# Fitting a minibinder to an archaeal glutaredoxin domain

How do you cover exposed hydrophobic side chains without stranding the polar groups beside them? That was the problem posed by this site on an archaeal glutaredoxin domain-containing protein, where a helix and neighbouring loops mix greasy, charged and hydrogen-bonding groups. None of these binders was made or assayed, so every structure and binding effect here is a prediction.

Target: MRRRTMSIEIELFKTSECPKCEKVLKLIKQIGAECTIRNISEDPEAETDALMLNIFSAPALKKGDTLLRVKDIFPGGTLDEKKVKEFFSK

Starting binder, 77 residues: SEDDFDFDEKMFRKQMKRFLELVKEAAKKGKAREMREIAADQIQNMREAVKEKGDKELEEEVEKFADEIDKELAKAA

The binder began with its N-terminal loop and first two helices against the site, mainly around target L51 and F56. Each step edited the working design, the best so far, and was compared with it.

## 1. F7→T and M11→Y

This pair was predicted to impair binding. Binder F7, in the loop, had only grazed the target, whereas M11 on helix 1 had packed against target I40, I55, F56 and S57. The variant could not be placed reliably. A rigid tyrosine may have fitted poorly where flexible methionine sat, though the edits were not separated.

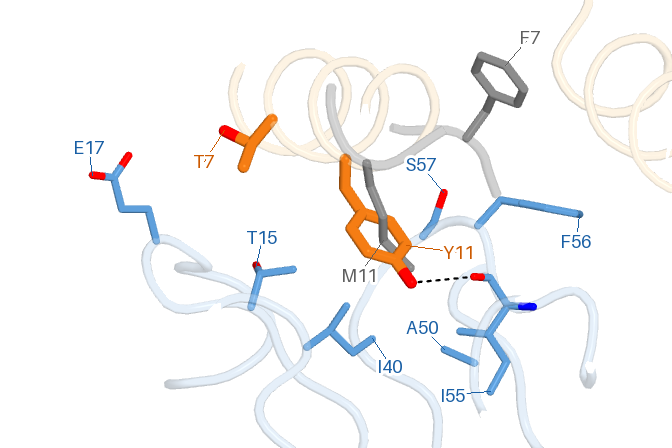
M11→Y and F7→T near target I40, F56 and S57, with old side chains gray, new ones orange and target residues blue. Here and below, any dashes link polar atoms that lie close in one sampled model; some don't hold up in repeat predictions, and the text doesn't count them.

## 2. F7→H and F19→Y

The predicted effect was negative, and the binding geometry was uncertain. Both edits made a phenylalanine site more polar. That may have mattered more on helix 1, where F19 had lain against the hydrophobic target L51 and M52.

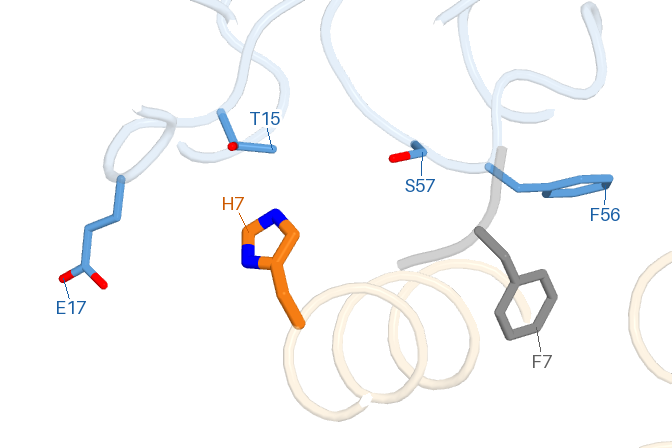
F7→H near target F56 and S57, overlaid on the earlier design's pose.

## 3. M11→L and Q15→L

These helix 1 edits were predicted to strengthen binding greatly, and they entered the working design. Binder L11 kept target F56 and S57 while trading I40 and I55 for T15. Binder Q15 had touched target L51 and hydrogen-bonded to the I55 backbone; L15 gave up that bond but packed against E47, A50, L51 and F56. Binder K14 also gained a salt bridge to target E47.

Broader nonpolar packing probably outweighed the lost hydrogen bond, although neither leucine can take the credit alone.

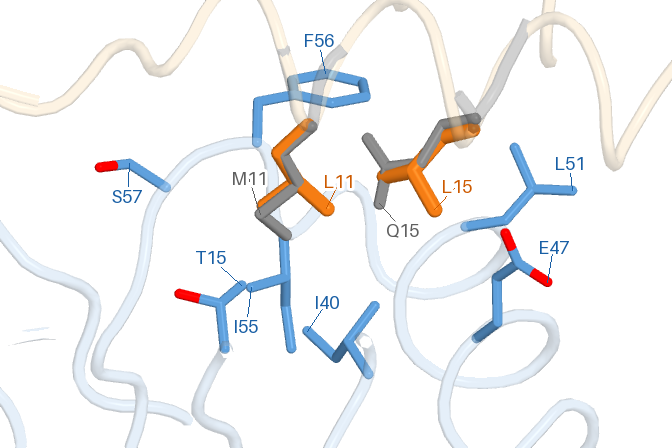
M11→L and Q15→L among target T15, E47, L51, I55 and F56.

## 4. F7→Y, F12→Y, R18→K and E52→K

Together these were predicted to weaken binding sharply. Binder Y7 loosened the contact F7 now made with target F56, while Y12 kept its own. On helix 1, K18 preserved arginine's salt bridge to target E47 but lost the hydrogen bond to T48. On helix 2, K52 brought a positive charge near target K71. The lost bond and the repulsion were both plausible costs.

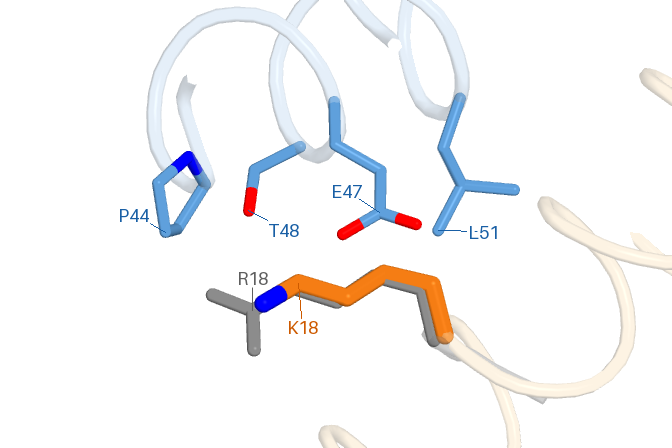
R18→K beside target E47, T48 and L51.

## 5. D6→T, L11→D, L15→F and R18→K

Binding was predicted to be severely impaired, and no dependable complex emerged. Binder D6 had rested on target K71, and R18 had bonded to E47 and T48. Aspartate at binder 11 would put a charge against target F56, a likely penalty, while phenylalanine may have crowded leucine's place at 15.

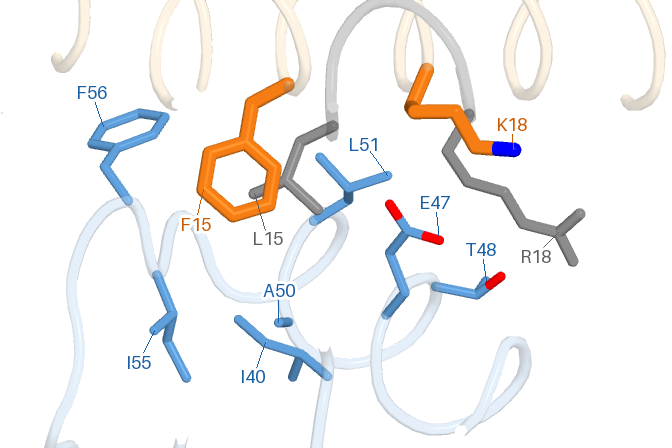
L15→F and R18→K near target E47, T48, L51 and F56.

## 6. F7→L

This loop edit was predicted to improve binding and was carried forward. Binder F7 had packed on target F56, yet L7 only brushed F56 and S57, so its own contacts did not explain the gain. Elsewhere, binder L11 picked up target I40 and binder R18 picked up target L51. Perhaps the smaller side chain let helix 1 settle closer.

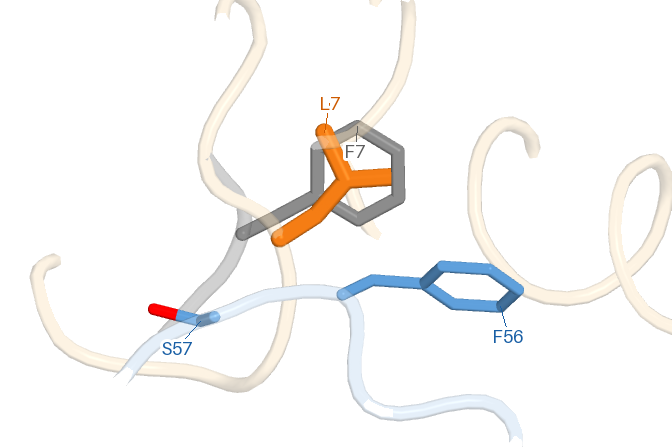
F7→L beside target F56 and S57.

## 7. I43→V

Predicted binding was essentially unchanged, so I43 stayed. Neither side chain at this helix 2 position made a lasting contact with the target.

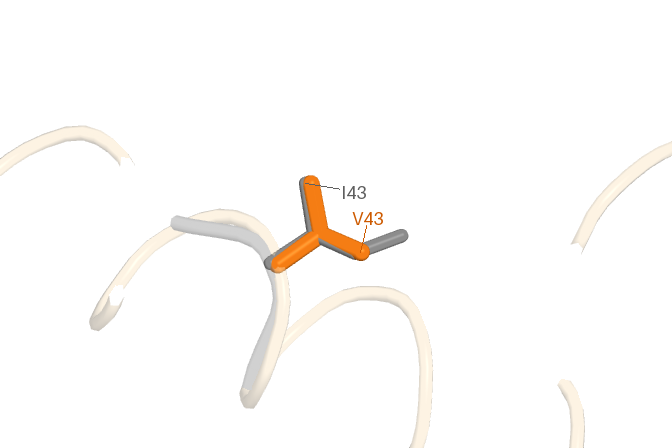
I43→V, with no target residue close enough to draw.

## 8. D6→T, L11→A, L15→E and F19→I

The predicted effect was strongly negative, with no trustworthy binding mode. Alanine could hardly replace binder L11's reach across target T15, I40, F56 and S57, and E15 would put an acid near target E47 and F56. Binder D6's hydrogen bond to the target K71 backbone and F19's packing on L51 and M52 were also at stake.

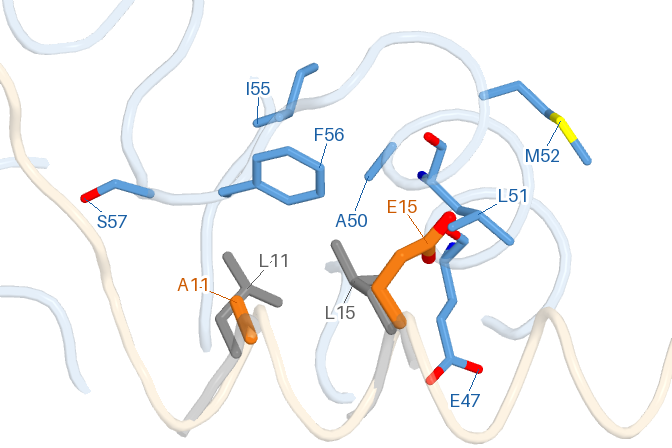
L15→E and L11→A near target E47, L51 and F56, overlaid on the earlier design's pose.

## 9. F12→Y and F19→H

This helix 1 pair was predicted to weaken binding considerably. Binder Y12 still touched target F56, but H19 kept only L51 of the L51/M52 patch. Binder Q42 shifted toward target M52, losing its L51 packing and N54 hydrogen bond. Added polarity against hydrophobic partners was a possible cause, at either position.

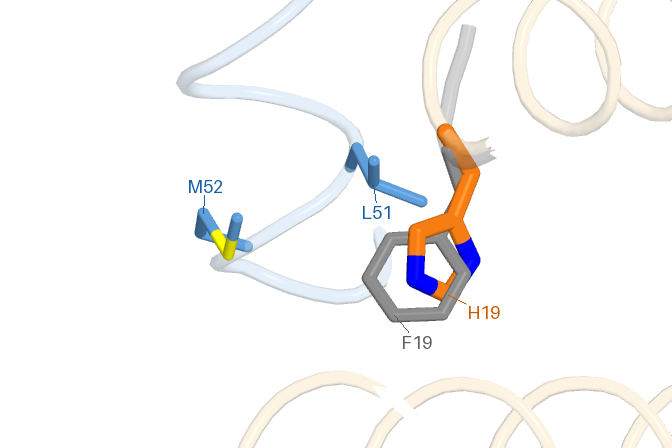
F19→H next to target L51 and M52.

## 10. F5→L, D6→V, L7→F and L15→R

A large negative effect was predicted, and the variant had no convincing placement. The loop edits replaced binder D6, which bonded to target K71, and two lightly engaged neighbours, undoing step 6. Arginine at binder 15 might have reached target E47, but putting its charge against L51 and F56 was probably costly.

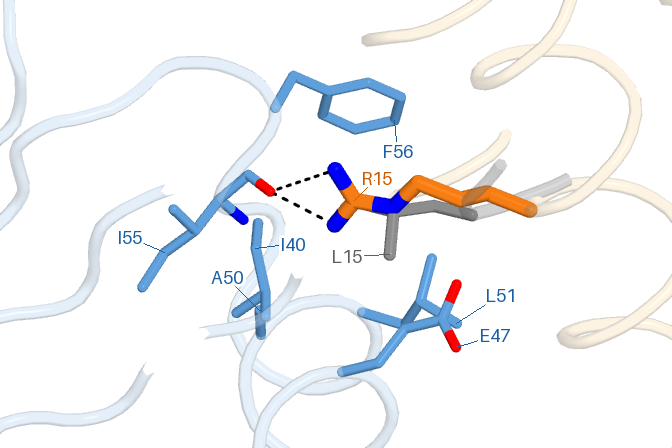
L15→R among target E47, A50, L51 and F56.

## 11. K14→R

The predicted effect was neutral, and the edit was not kept at this step. Binder R14 retained lysine's salt bridge to target E47, and added packing on S41 and a hydrogen bond to its backbone. Extra contacts need not pay off, perhaps because exposed polar groups are already well satisfied by water.

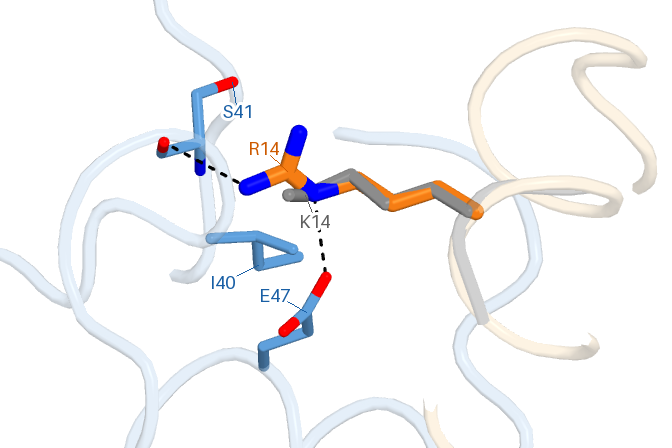
K14→R near target I40, S41 and E47.

## 12. E2→S, D6→P, L11→F and K14→A

These were predicted to impair binding heavily, leaving the pose in doubt. Binder E2 had no stable partner, but proline constrained the loop beside target K71, and alanine removed the charge that paired with target E47. Phenylalanine may also have been too bulky for binder L11's spot between target I40 and F56.

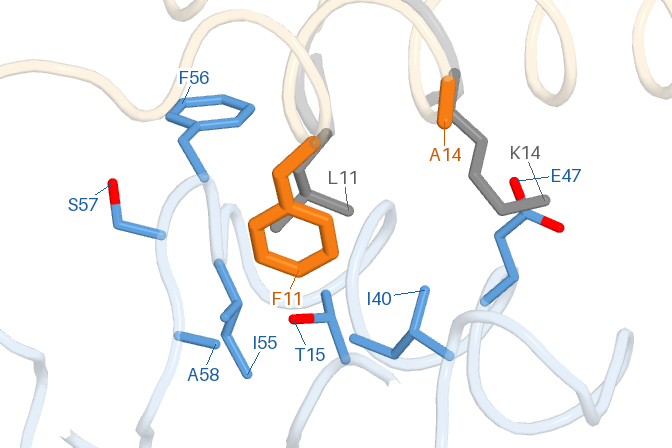
L11→F and K14→A near target T15, I40, E47 and F56.

## 13. D6→N and L15→N

The two asparagines were predicted to weaken binding markedly. Binder N6 still touched target K71 but lacked the backbone hydrogen bond. Binder N15 held on to target L51 and lost E47 and F56, while binder L11 lost target T15. A short polar amide probably filled leucine's space poorly, though the loop edit may have contributed.

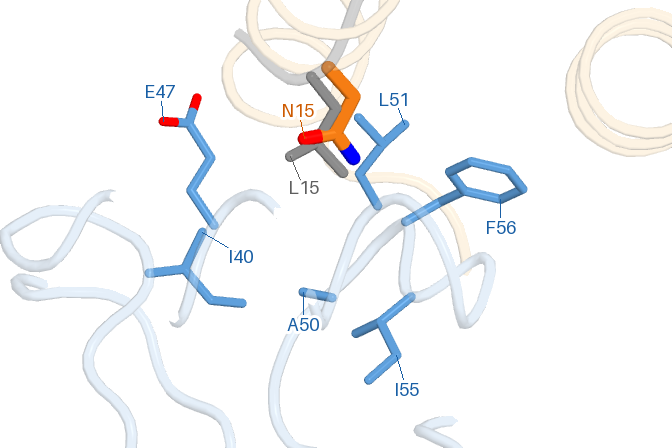
L15→N among target E47, L51 and F56.

## 14. K14→R, F19→L, D41→E and Q42→N

This combination was predicted to strengthen binding, and it became the working design. Binder R14 repeated its contacts from step 11. Binder L19 kept target L51 and released M52, which binder I38 now covered, while binder L15 regained target A50. On helix 2, E41 made no steady contact, and N42 lost glutamine's L51 contacts but kept the hydrogen bond to target N54. Binder N45 gained a bond to N54 too.

Since K14→R alone had been neutral, the gain probably needed the other edits. The smaller residues at 19 and 42 may have allowed a closer fit.

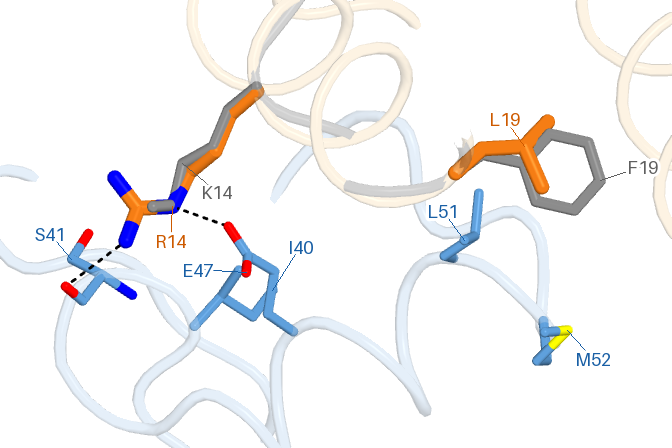
K14→R and F19→L near target S41, E47, L51 and M52.

## 15. E2→P and D3→N

Predicted binding hardly moved, and neither edit was retained. Near the tip of the binder's loop, position 2 stayed clear of the target, and N3 lost only a glancing contact with target K20.

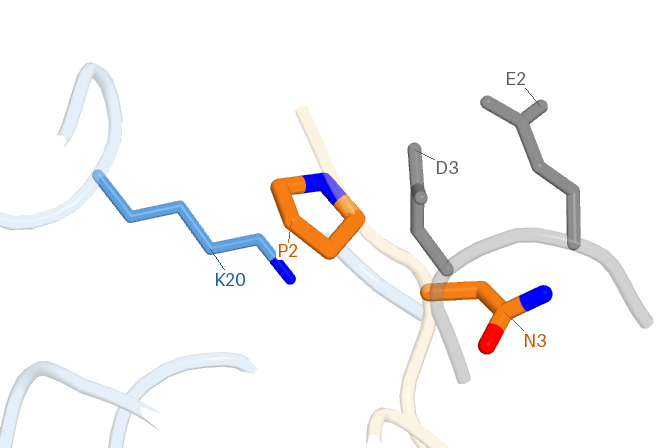
D3→N and E2→P near target K20.

## 16. K28→R and A77→S

No appreciable change in binding was predicted, so the working design stood. Binder 28 on helix 1 and 77 at the C-terminus had no regular target partner before or after.

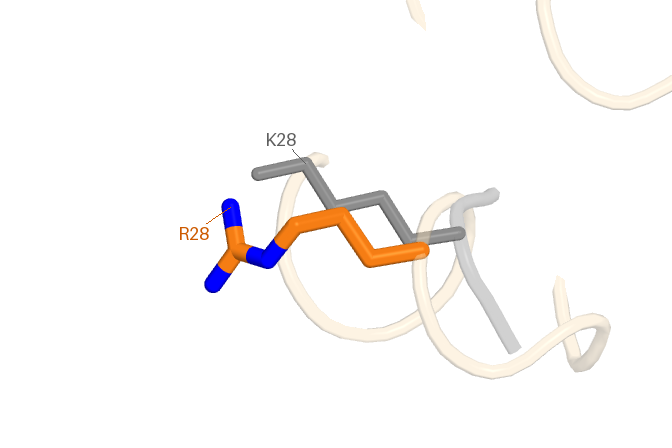
K28→R, with no target residue within drawing range.

## 17. D4→Q, D8→K, R18→Y and N42→R

The predicted effect was very negative, and no reliable arrangement was found. Binder D4 had merely skimmed the target, but D8 had paired backbone to backbone with target F56. Tyrosine could not reproduce binder R18's salt bridge to target E47, and arginine may have been too long for binder N42's bond to target N54.

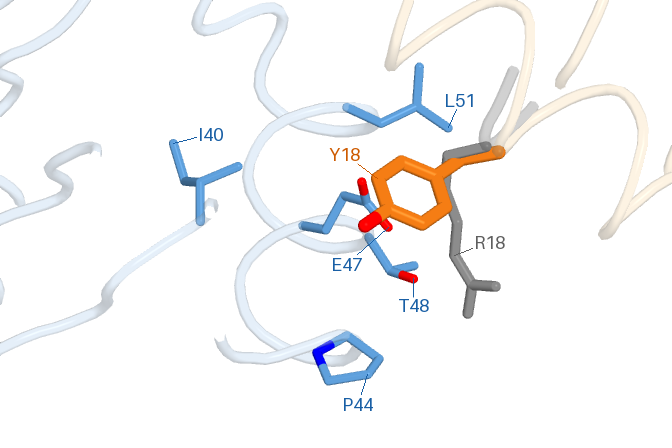
R18→Y near target E47, T48 and L51, overlaid on the earlier design's pose.

## 18. K31→A

This edit left predicted binding about the same and was dropped. Neither lysine nor alanine at this helix 2 position engaged the target.

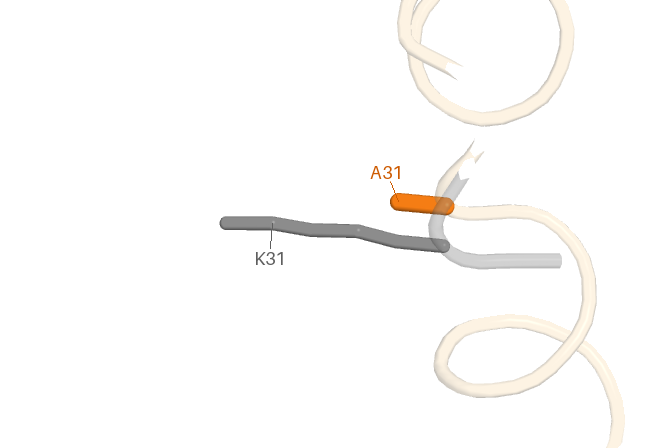
K31→A, with no target residue near enough to show.

## 19. D8→P and N42→H

These were predicted to impair binding greatly, and the complex could not be modelled with confidence. Proline lacks a backbone NH and restricts the loop, so it may have disrupted binder D8's backbone hydrogen bond with target F56. Histidine may also have disturbed the bond from binder 42 to target N54.

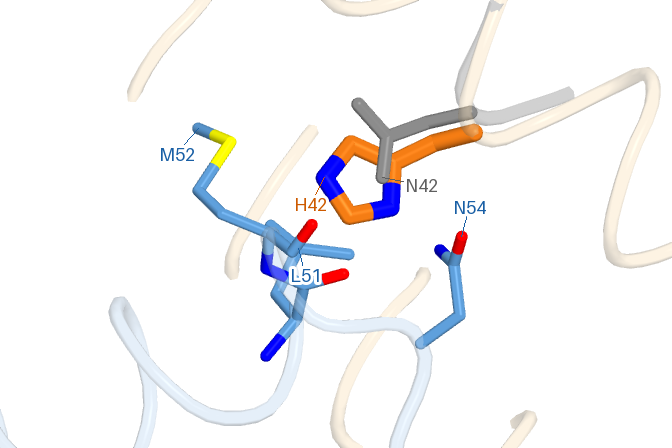
N42→H near target L51, M52 and N54, overlaid on the earlier design's pose.

## The final design

The best design came from step 14 and carried F7→L, M11→L, K14→R, Q15→L, F19→L, D41→E and Q42→N. Its interface was modelled with confidence, and it was predicted to bind far more strongly than the start.

Final sequence: SEDDFDLDEKLFRRLMKRLLELVKEAAKKGKAREMREIAAENIQNMREAVKEKGDKELEEEVEKFADEIDKELAKAA

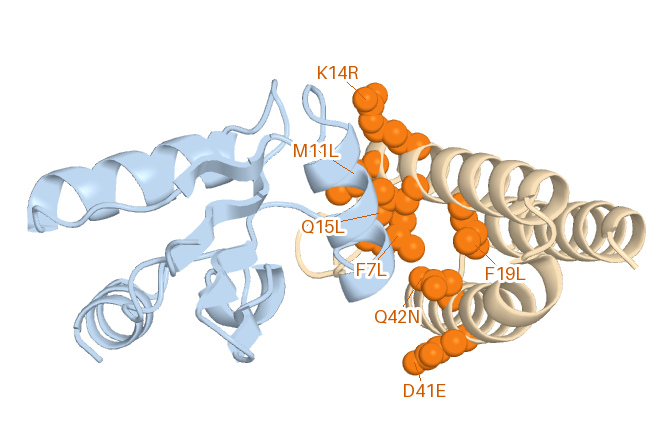
The final complex, with the target pale blue, the binder pale orange and the side chains changed from the start as orange spheres.

## What this target wants

The predictions favored a nonpolar core over target L51 and F56: leucines at binder 11, 15 and 19, supported by F12, M46 and A49 on target F56 and by I38 on target M52. Leucine also beat phenylalanine at binder 7, the only gain traced to a single edit.

Around that core, they favored lysine or arginine at binder 14 for target E47, arginine at 18 for E47 and T48, and amides at 42 and 45 for N54. The loop held on through binder D8's backbone bond to target F56.

Charged, polar or aromatic replacements for the leucines at 11 and 15 appeared only in variants predicted to bind worse, as did any change to D6 or D8 and a lysine near target K71. These all came with other edits, so they are reasons for caution rather than isolated effects. Edits confined to positions away from the interface made little predicted difference.